Side-chain substitutions in a nanobody designed against GmhB

The surface covered by the starting nanobody comprised a short strand, the loop following it and a neighbouring helical face, where aromatic and aliphatic side chains lay among charged ones. It belonged to GmhB, the D-glycero-D-manno-heptose 1,7-bisphosphate phosphatase of Nostocales.

Target sequence: MKSLEDAIAEQQYTLELIPQLEAVYFCPDMKGLVVYRVTRNDAVKLADHTPDGEFLEEKFRYRKPGAGMIFRASIDFDIDLTKSWMIGDRDEDEKAAKAAGVNFMPAEIWHMRFTPGMYEIRQATQSQLEFLEGINLN

Starting nanobody sequence: QVQLVESGGGLVQAGGSLRLSCAASGFTVRKQFMYWYRQAPGKEREWVAAIVGGGNPTEYADSVKGRFTISRDNAKNTVYLQMNSLKPEDTAVYYCYVYDNGKYWGQGTQVTVSA

The two are predicted to dock like this:
């Protein structure tokens, strides 16, 4: 079993490898009530079990399809969720994005972002195409 | 030191309204998920409403949806629960709750709704 300290160290190593990342959030519990934030400088427990142990609407849980981590990131980094994009490869990723009101990009299409014809073949939406075109121009 | 102080409870007739306040200190309400819970006599404490994120996302228990509104005033560091169309089953002690490096509850405010 991986300890909490081992999980934190792993995420701090990931942050060292990828300078563009600001933070990593993870939920160590199966019910989605606990969340940690890891940065290069610290690891902080941001939430613990609610008093009745079980109740939050799934939307606010820290496990996808809950959007709790997205809401925490919006607070921590003052993110405008309506102008932000979540990239994921699973149905629960898309459901979490919908619950948070953030735009969703399939990871498959994201990986092809420098090959415009390929993501048209992959049935990208117009808003996905417009976002990808914007980051390529800048 | 984190503190939560509820106020605004009282006795009201069915169909009436009350506005509860939760004055917070020791942290900034804008930067936290804030919750209202309630506990009726002989029952377990139950979740009522939440306000999360930068003040926009709110959610409600089904039993109060459409009747209760959670909000906050960041300048006063205060969270509110506007309770409309009150019913006798809304009778309970209402608690404000936050997690901020520990679990914190207010002492509660009694709401009594008479038939």
């Amino acid at each position: 079993m991986k300890s909490l300290e081992d999980a934190i160290a792993e995420q701090q190593y990931t942050l060292e490898l990828i300078p563009q990342l600001e933070a990593v959030y993870f939920c160590p519990d199966m019910k989605g009530l606990v969340v940690y934030r890891v940065t290069r400088n610290d690891a902080v427990k941001l939430a613990d079990h609610t008093p009745d142990g079980e109740f939050l609407e799934e939307k606010f849980r820290y496990r996808k399809p809950g959007a709790g981590m997205i809401f925490r990131a919006s607070i921590d980094f003052d993110i405008d969720l309506t102008k932000s994009w979540m990239i994921g490869d699973r149905d629960e990723d898309e459901k979490a994005a919908k619950a948070a009101g953030v735009n969703f990009m399939p990871a498959e299409i994201w990986h092809m972002r420098f090959t415009p014809g390929m993501y048209e073949i992959r049935q990208a939406t117009q808003s996905q195409l417009e976002f990808l075109e914007g980051i390529n121009l800048n | 030191q984190v503190q939560l102080v509820e106020s605004g409870g009282g006795l009201v007739q069915a169909g009436g309204s009350l506005r509860l306040s939760c004055a917070a200190s020791g942290f900034t309400v804008r930067k936290q998920f804030m919750y209202w819970y309630r506990q009726a006599p002989g029952k377990e404490r139950e979740w009522v409403a939440a306000i999360v994120g930068g003040g926009n996302p709110t959610e409600y228990a089904d039993s109060v949806k459409g009747r209760f509104t959670i909000s906050r005033d960041n300048a006063k560091n205060t969270v509110y629960l506007q309770m409309n169309s009150l019913k006798p089953e809304d009778t309970a002690v209402y608690y404000c709750y936050v997690y901020d490096n520990g679990k914190y509850w207010g002492q509660g405010t009694q709401v009594t709704v008479s038939a």

All structures and changes in binding described here were computed, and none was checked by experiment. Residues were numbered sequentially along each chain, without an antibody numbering scheme. Each candidate was made from, and compared with, the best design so far, termed the parent.

The first candidate was F33Y/V52I/G53W. Binder Phe33, in CDR1, had rested against target Tyr62, Phe71, Arg72 and Ile75. In CDR2, Val52 had met target Phe60 and Phe71, while Gly53 had grazed the helix. Relative to the parent, the substitutions made the nanobody a far poorer predicted binder. No reliable pose emerged, possibly because the added bulk could not fit against the helix.

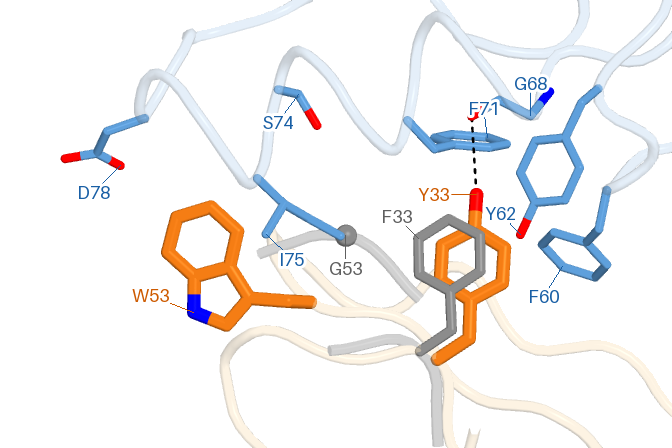
F33Y and G53W are shown near target Phe71, Ser74 and Ile75, with old side chains gray, new ones orange and target residues blue. Only one of the repeated predictions is pictured each time, with dashes for its possible hydrogen bonds; the description keeps to bonds found in a majority of the models.

K31D/F33W/G54S changed binder Phe33 along with Lys31, which had hydrogen-bonded to the backbone of target Ile75, and Gly54, which had brushed target Ser74 and Ile75. The result was a loss of predicted affinity. The complex could not be modelled with confidence, leaving no contacts to explain the loss.

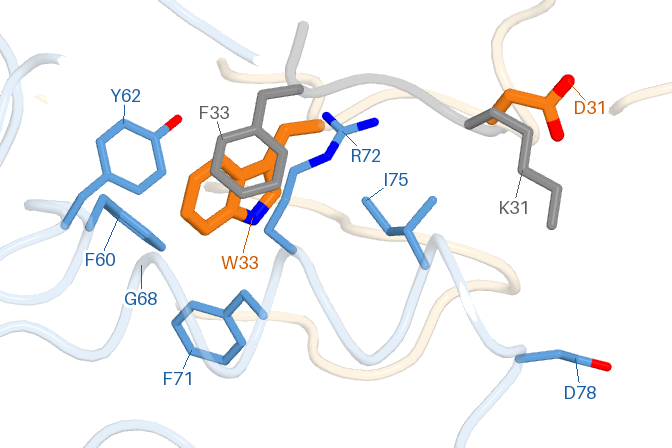
F33W and K31D are shown with target Phe71, Arg72, Ile75 and Asp78.

G55R/N101R replaced Gly55 in CDR2 and Asn101 in CDR3, neither of which had touched the target consistently. In terms of predicted binding, this was an improvement, and the candidate became the parent. Binder Arg55 lay against target Asp80, whereas Arg101 found no steady partner. A positive charge plausibly suited this acidic loop, although the substitutions were not tested separately.

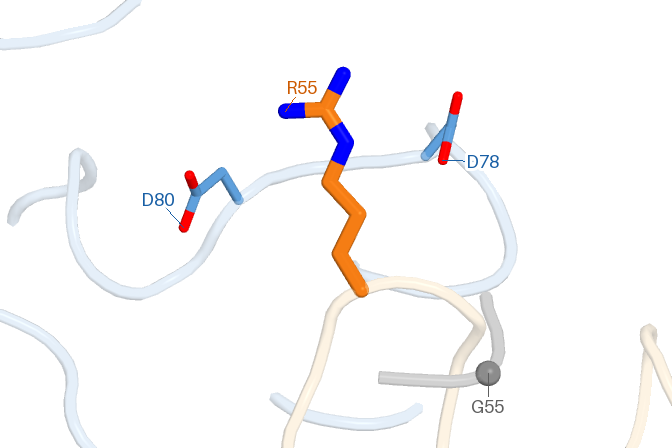
G55R is shown beside target Asp78 and Asp80, with the old binder laid onto the new pose.

In Y35R/Y97D/Y99N, binder Tyr35 had contacted target Leu56 and Phe60. In CDR3, Tyr97 had hydrogen-bonded to target His49 and leaned on it and Phe55, while Tyr99 had lain along the target strand from Leu46 to Asp48. Predicted binding suffered severely. The pose shifted, with binder Arg35 making only glancing contact and Asp97 none that lasted. Asn99 formed new hydrogen bonds, but these apparently could not replace the aromatic packing.

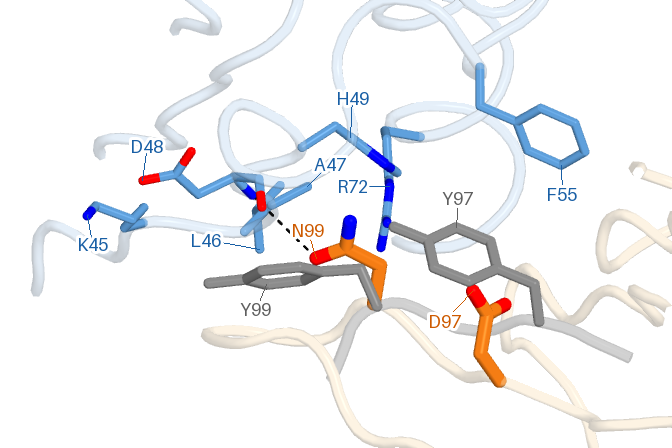
Y99N and Y97D are shown with target Ala47, Asp48, His49 and Phe55.

F33L/A50E altered the binder's helix-facing Phe33 and its Ala50, which had touched target Phe60. The candidate was expected to bind worse than the parent. Leu33 kept the helix contacts but lost target Tyr62, and Glu50 still met target Phe60. Placing a carboxylate against that nonpolar ring may have been costly.

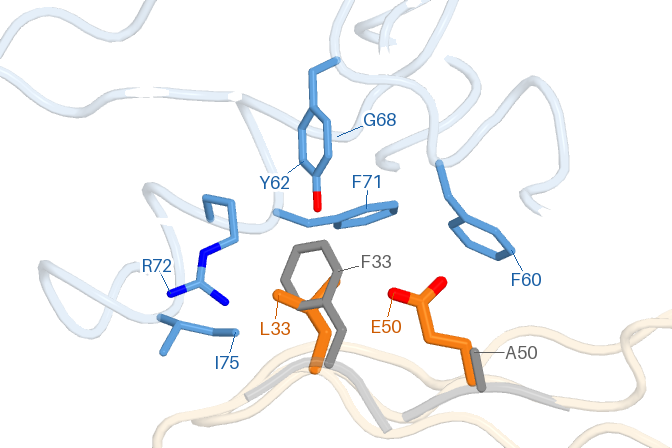
F33L and A50E are shown with target Phe60, Tyr62 and Phe71.

F33L/Y97S paired the same leucine with replacement of binder Tyr97, the partner of target His49 and Phe55. The modelled hold on the target was much weaker. Ser97 made no lasting contact, Leu33 now met target Phe60 and Ile75, and binder Gln32 lost its hydrogen bond to target Arg72. Serine was probably too short to reach the loop.

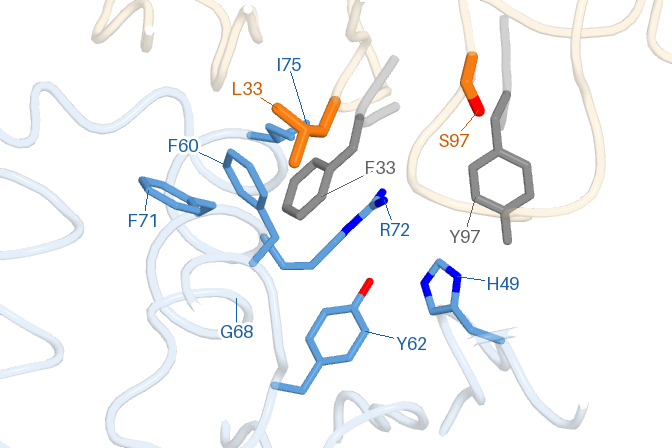
F33L and Y97S are shown with target His49, Phe60 and Ile75.

F33Y/Y99R changed the binder rings that had rested on the helix around target Phe71 and the strand around target Ala47. It made the nanobody a much poorer predicted binder than the parent. No dependable pose was obtained, so the effects of the added hydroxyl and the new charge remained unclear.

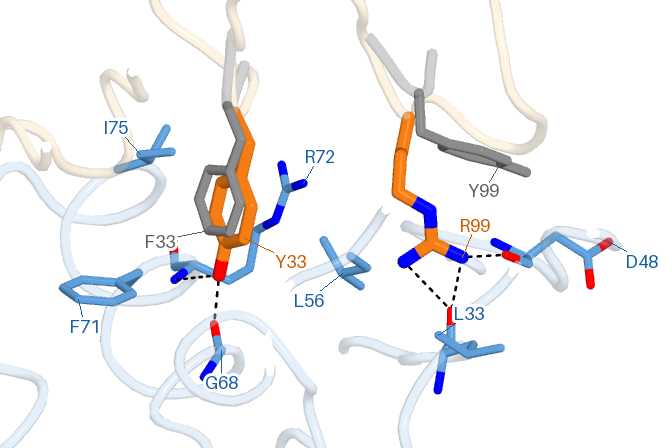
F33Y and Y99R are shown with target Asp48, Phe71 and Arg72.

T28A/Q32E replaced binder Thr28, which had no steady contact, and Gln32, which had hydrogen-bonded to target Arg72. It gave a gain in predicted affinity, and both substitutions were carried forward. Glu32 formed a salt bridge with that arginine while Ala28 stayed off the interface, making charge pairing the likelier cause.

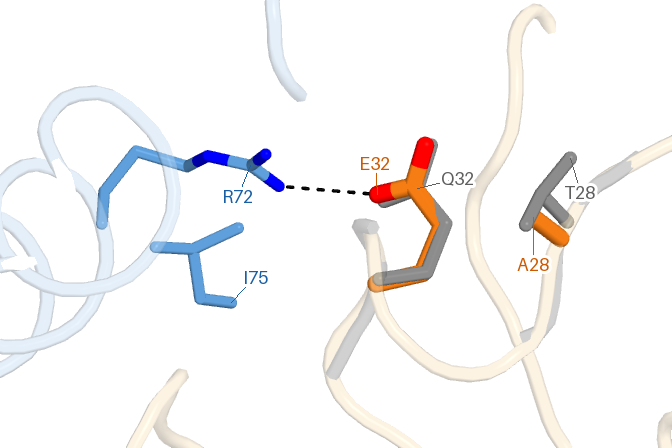
Q32E and T28A are shown with target Arg72 and Ile75.

Y97L/Y99L put leucines in place of the CDR3 tyrosines, which together had covered target Leu46 to His49 and Phe55. For computed binding, this was a large step backward. Binder Leu97 had no stable contact, and Leu99 met only target His49 and Phe55. New hydrogen bonds from binder Asp100 to target His49 and Tyr62 seemingly did not make up for the lost rings.

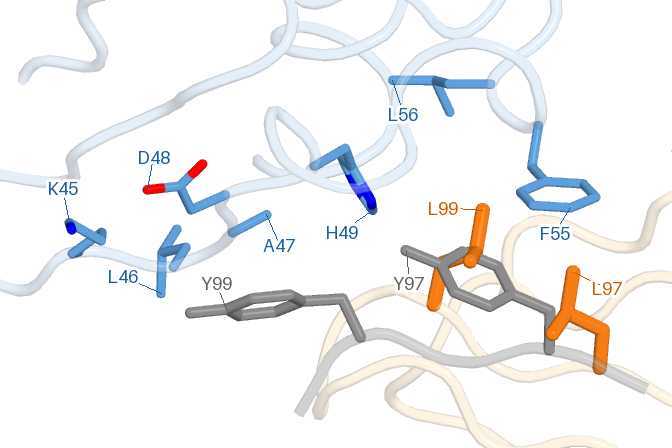
Y99L and Y97L are shown with target Leu46 to His49 and Phe55.

F33W/K103G altered binder Phe33 on the helix and Lys103, which had hydrogen-bonded to the backbone of target His49, Thr50 and Pro51. Binding was predicted to suffer greatly. Trp33 kept much of the helix packing, but Gly103 only skimmed target Thr50, and binder Tyr97 lost target His49. The grip on the loop had probably loosened.

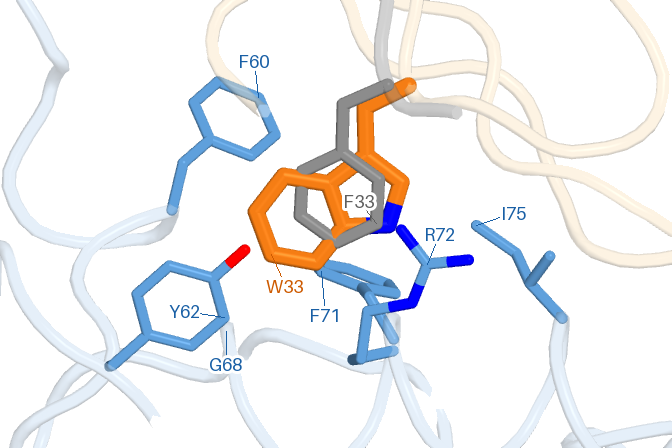
F33W is shown among target Tyr62, Gly68, Phe71 and Ile75.

R55M/Y99V replaced the binder's strand-covering Tyr99 and its Arg55, which in this parent formed a salt bridge with target Asp78. The candidate was expected to bind far worse. Met55 still touched target Asp80 but could form no salt bridge, Val99 reached only target Ala47 and His49, and binder Tyr97 lost its contacts. Both charge and packing may have mattered.

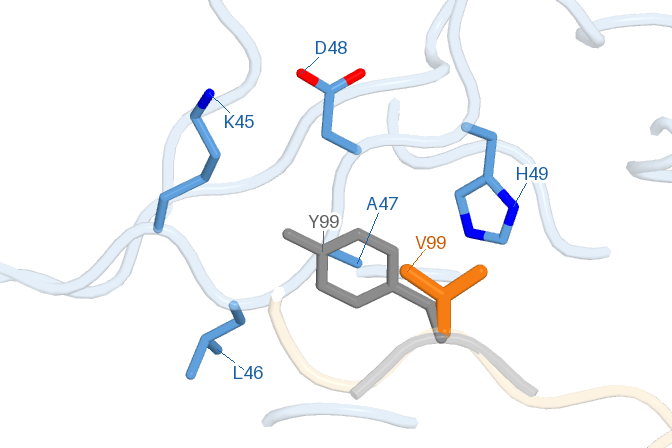
Y99V is shown beside target Lys45 to His49.

F33I/M34I/N56G changed binder Phe33, still against target Tyr62, Phe71, Arg72 and Ile75, together with binder Met34 and Asn56, which had no steady contacts. The predicted hold on the target was stronger, and this candidate became the parent. Ile33 retained only target Phe71, binder Val52 exchanged target Phe60 for Ile75, and the other new residues stayed off the interface. These contacts did not explain the gain, which might have reflected the nanobody's internal packing or loop shape.

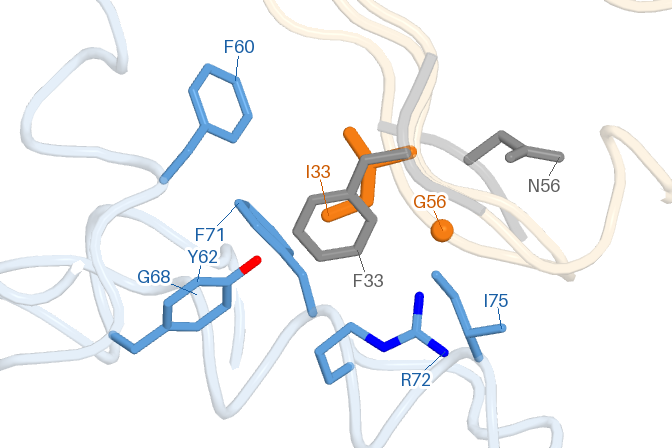
F33I and N56G are shown with target Phe60, Phe71 and Ile75.

In R55H/Y97M, binder Arg55 had engaged target Asp78 and Asp80, and binder Tyr97 had engaged target His49 and Phe55. The pair made the nanobody a poorer predicted binder than the parent. His55 offered a hydrogen bond in place of the salt bridge, and Met97 scarcely reached target Phe55. Either change could have accounted for the decline.

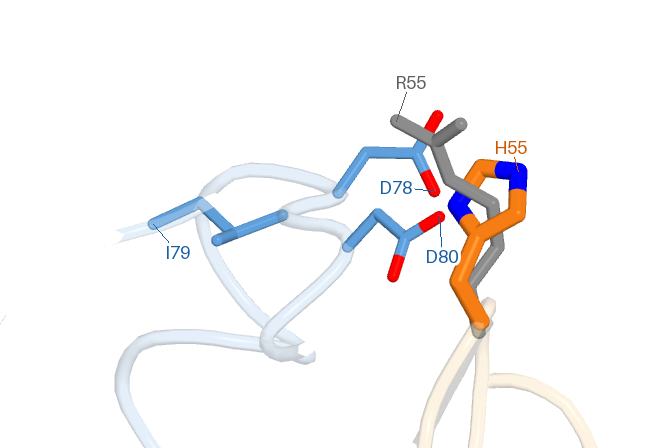
R55H is shown beside target Asp78, Ile79 and Asp80.

Y35K/V52K/Y99K placed lysines where the binder had touched, respectively, target Leu56 and Phe60, target Phe71 and Ile75, and the strand. A large loss of predicted affinity followed. No trustworthy pose was found, perhaps because charged groups were poorly tolerated on largely nonpolar surfaces.

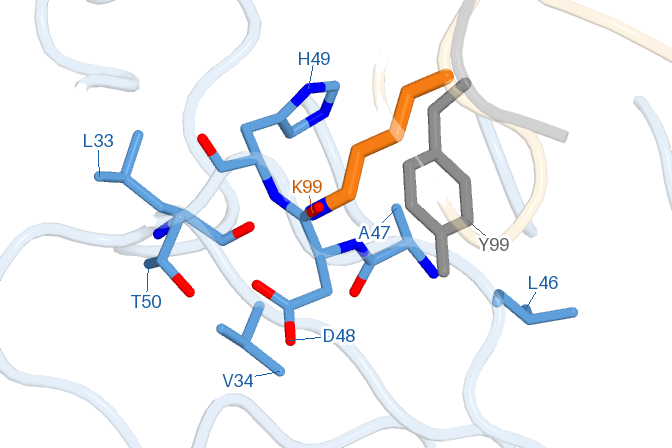
Y99K is shown near target Leu46 to Thr50, with the candidate laid onto the earlier design's pose.

R55K/Y99L exchanged the binder arginine paired with target Asp78 and the tyrosine spanning target Leu46 to His49. In terms of modelled binding, it was a step backward. Lys55 preserved the salt bridge but not the hydrogen bond to the aspartate's backbone, and Leu99 lost target Leu46. Conserving charge and hydrophobic character was apparently insufficient.

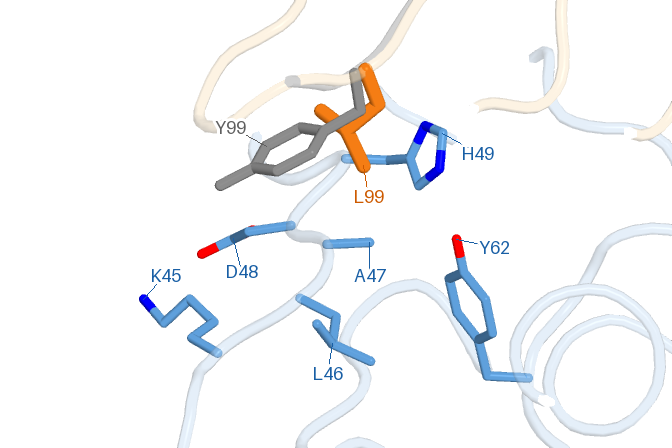
Y99L is shown with target Leu46, Ala47, Asp48 and His49.

A50T/Y97F enlarged binder Ala50, next to target Phe60, and removed the hydroxyl of binder Tyr97, the hydrogen-bonding partner of target His49. Predicted binding suffered. Thr50 kept its contact, but Phe97 only brushed target Asp52 and Leu56. The hydroxyl may have held the ring in place, though a cost from threonine could not be excluded.

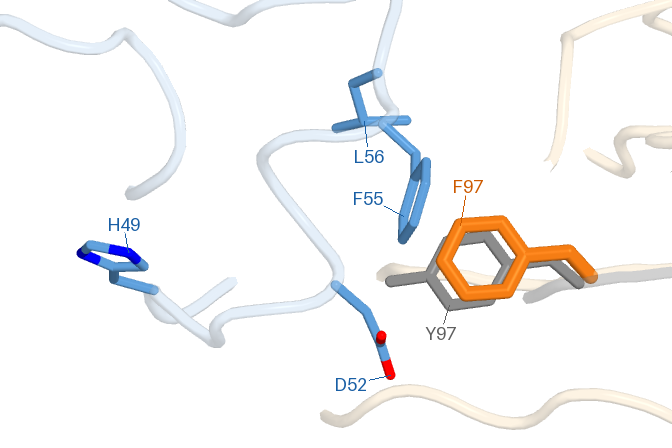
Y97F is shown with target His49, Asp52, Phe55 and Leu56.

E32Q/I33F/R55G restored the starting residues where the parent had salt bridges to target Arg72 and Asp78 and a contact with target Phe71. The candidate was expected to bind worse. Binder Gln32 returned to a hydrogen bond, Phe33 regained target Arg72 and Ile75, and Gly55 of the binder had no steady partner. The broader packing seemingly did not offset the lost charge pairs.

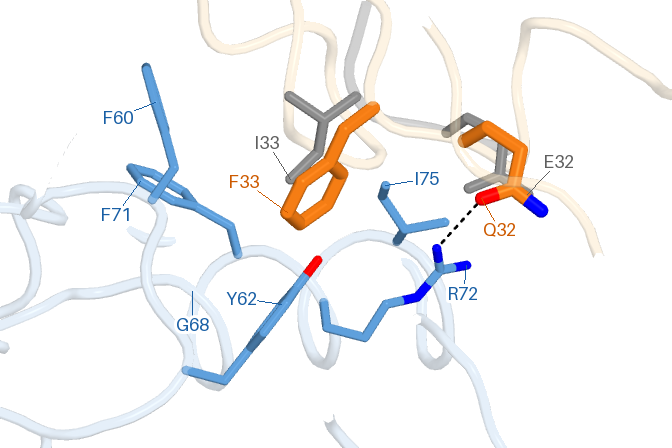
I33F and E32Q are shown with target Phe71, Arg72 and Ile75.

E59W/Y99W replaced binder Glu59, which had touched target Phe60 and formed a salt bridge with target Lys59, and binder Tyr99 on the strand. The computed hold on the target was far weaker. Trp59 reached target Phe71, Ala99 and Ala100 but gave up the salt bridge, while binder Trp99 hydrogen-bonded to target His49 but lost Leu46 and Asp48. The bulkier rings may also have displaced neighbouring contacts.

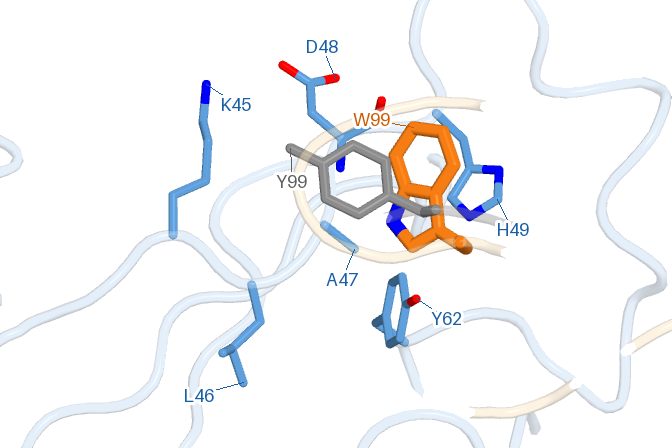
Y99W is shown with target Leu46 to His49 and Tyr62.

The best design overall therefore carried T28A/Q32E/F33I/M34I/G55R/N56G/N101R. Its interface was modelled with confidence, and it was predicted to bind far better than the starting nanobody.

Final nanobody sequence: QVQLVESGGGLVQAGGSLRLSCAASGFAVRKEIIYWYRQAPGKEREWVAAIVGGRGPTEYADSVKGRFTISRDNAKNTVYLQMNSLKPEDTAVYYCYVYDRGKYWGQGTQVTVSA

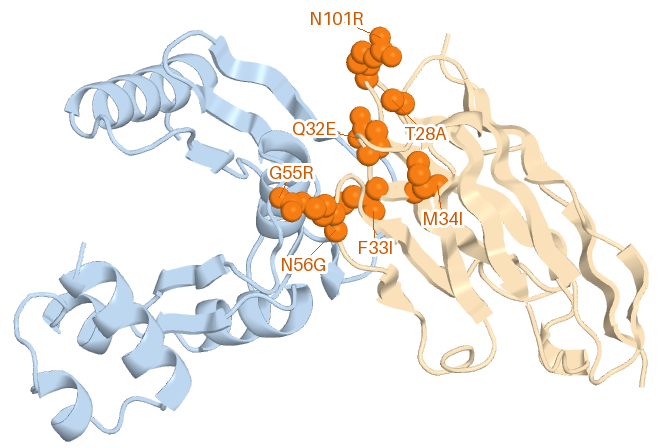
The whole final complex is shown with the target pale blue, the binder pale orange and side chains that differ from the start as orange spheres.

Taken together, the predictions favored a binder with compact nonpolar residues on the helical face, tyrosines on the strand and loop, and complementary charges around them, although no substitution was tested alone. Binder Ile33, Ala50, Val52 and Pro57 covered the patch formed by target Phe60, Phe71 and Ile75, flanked by binder Tyr35 and Trp47. In CDR3, the favored residues were Tyr97 for target His49 and Phe55, Tyr99 for the strand and Lys103 for the loop backbone, with framework Tyr37 and Trp105 also meeting target Phe55. The favored charges were an acid at binder position 32 for target Arg72, an arginine at binder position 55 for target Asp78 and Asp80, and an acid at binder position 59 for target Lys59.

The predictions disfavored every candidate that replaced binder Tyr97 or Tyr99, even with another aromatic residue. They also argued against tyrosine, tryptophan or leucine at binder position 33, against charges at binder positions 35, 50 and 52, and against giving up a salt bridge for a larger area of contact.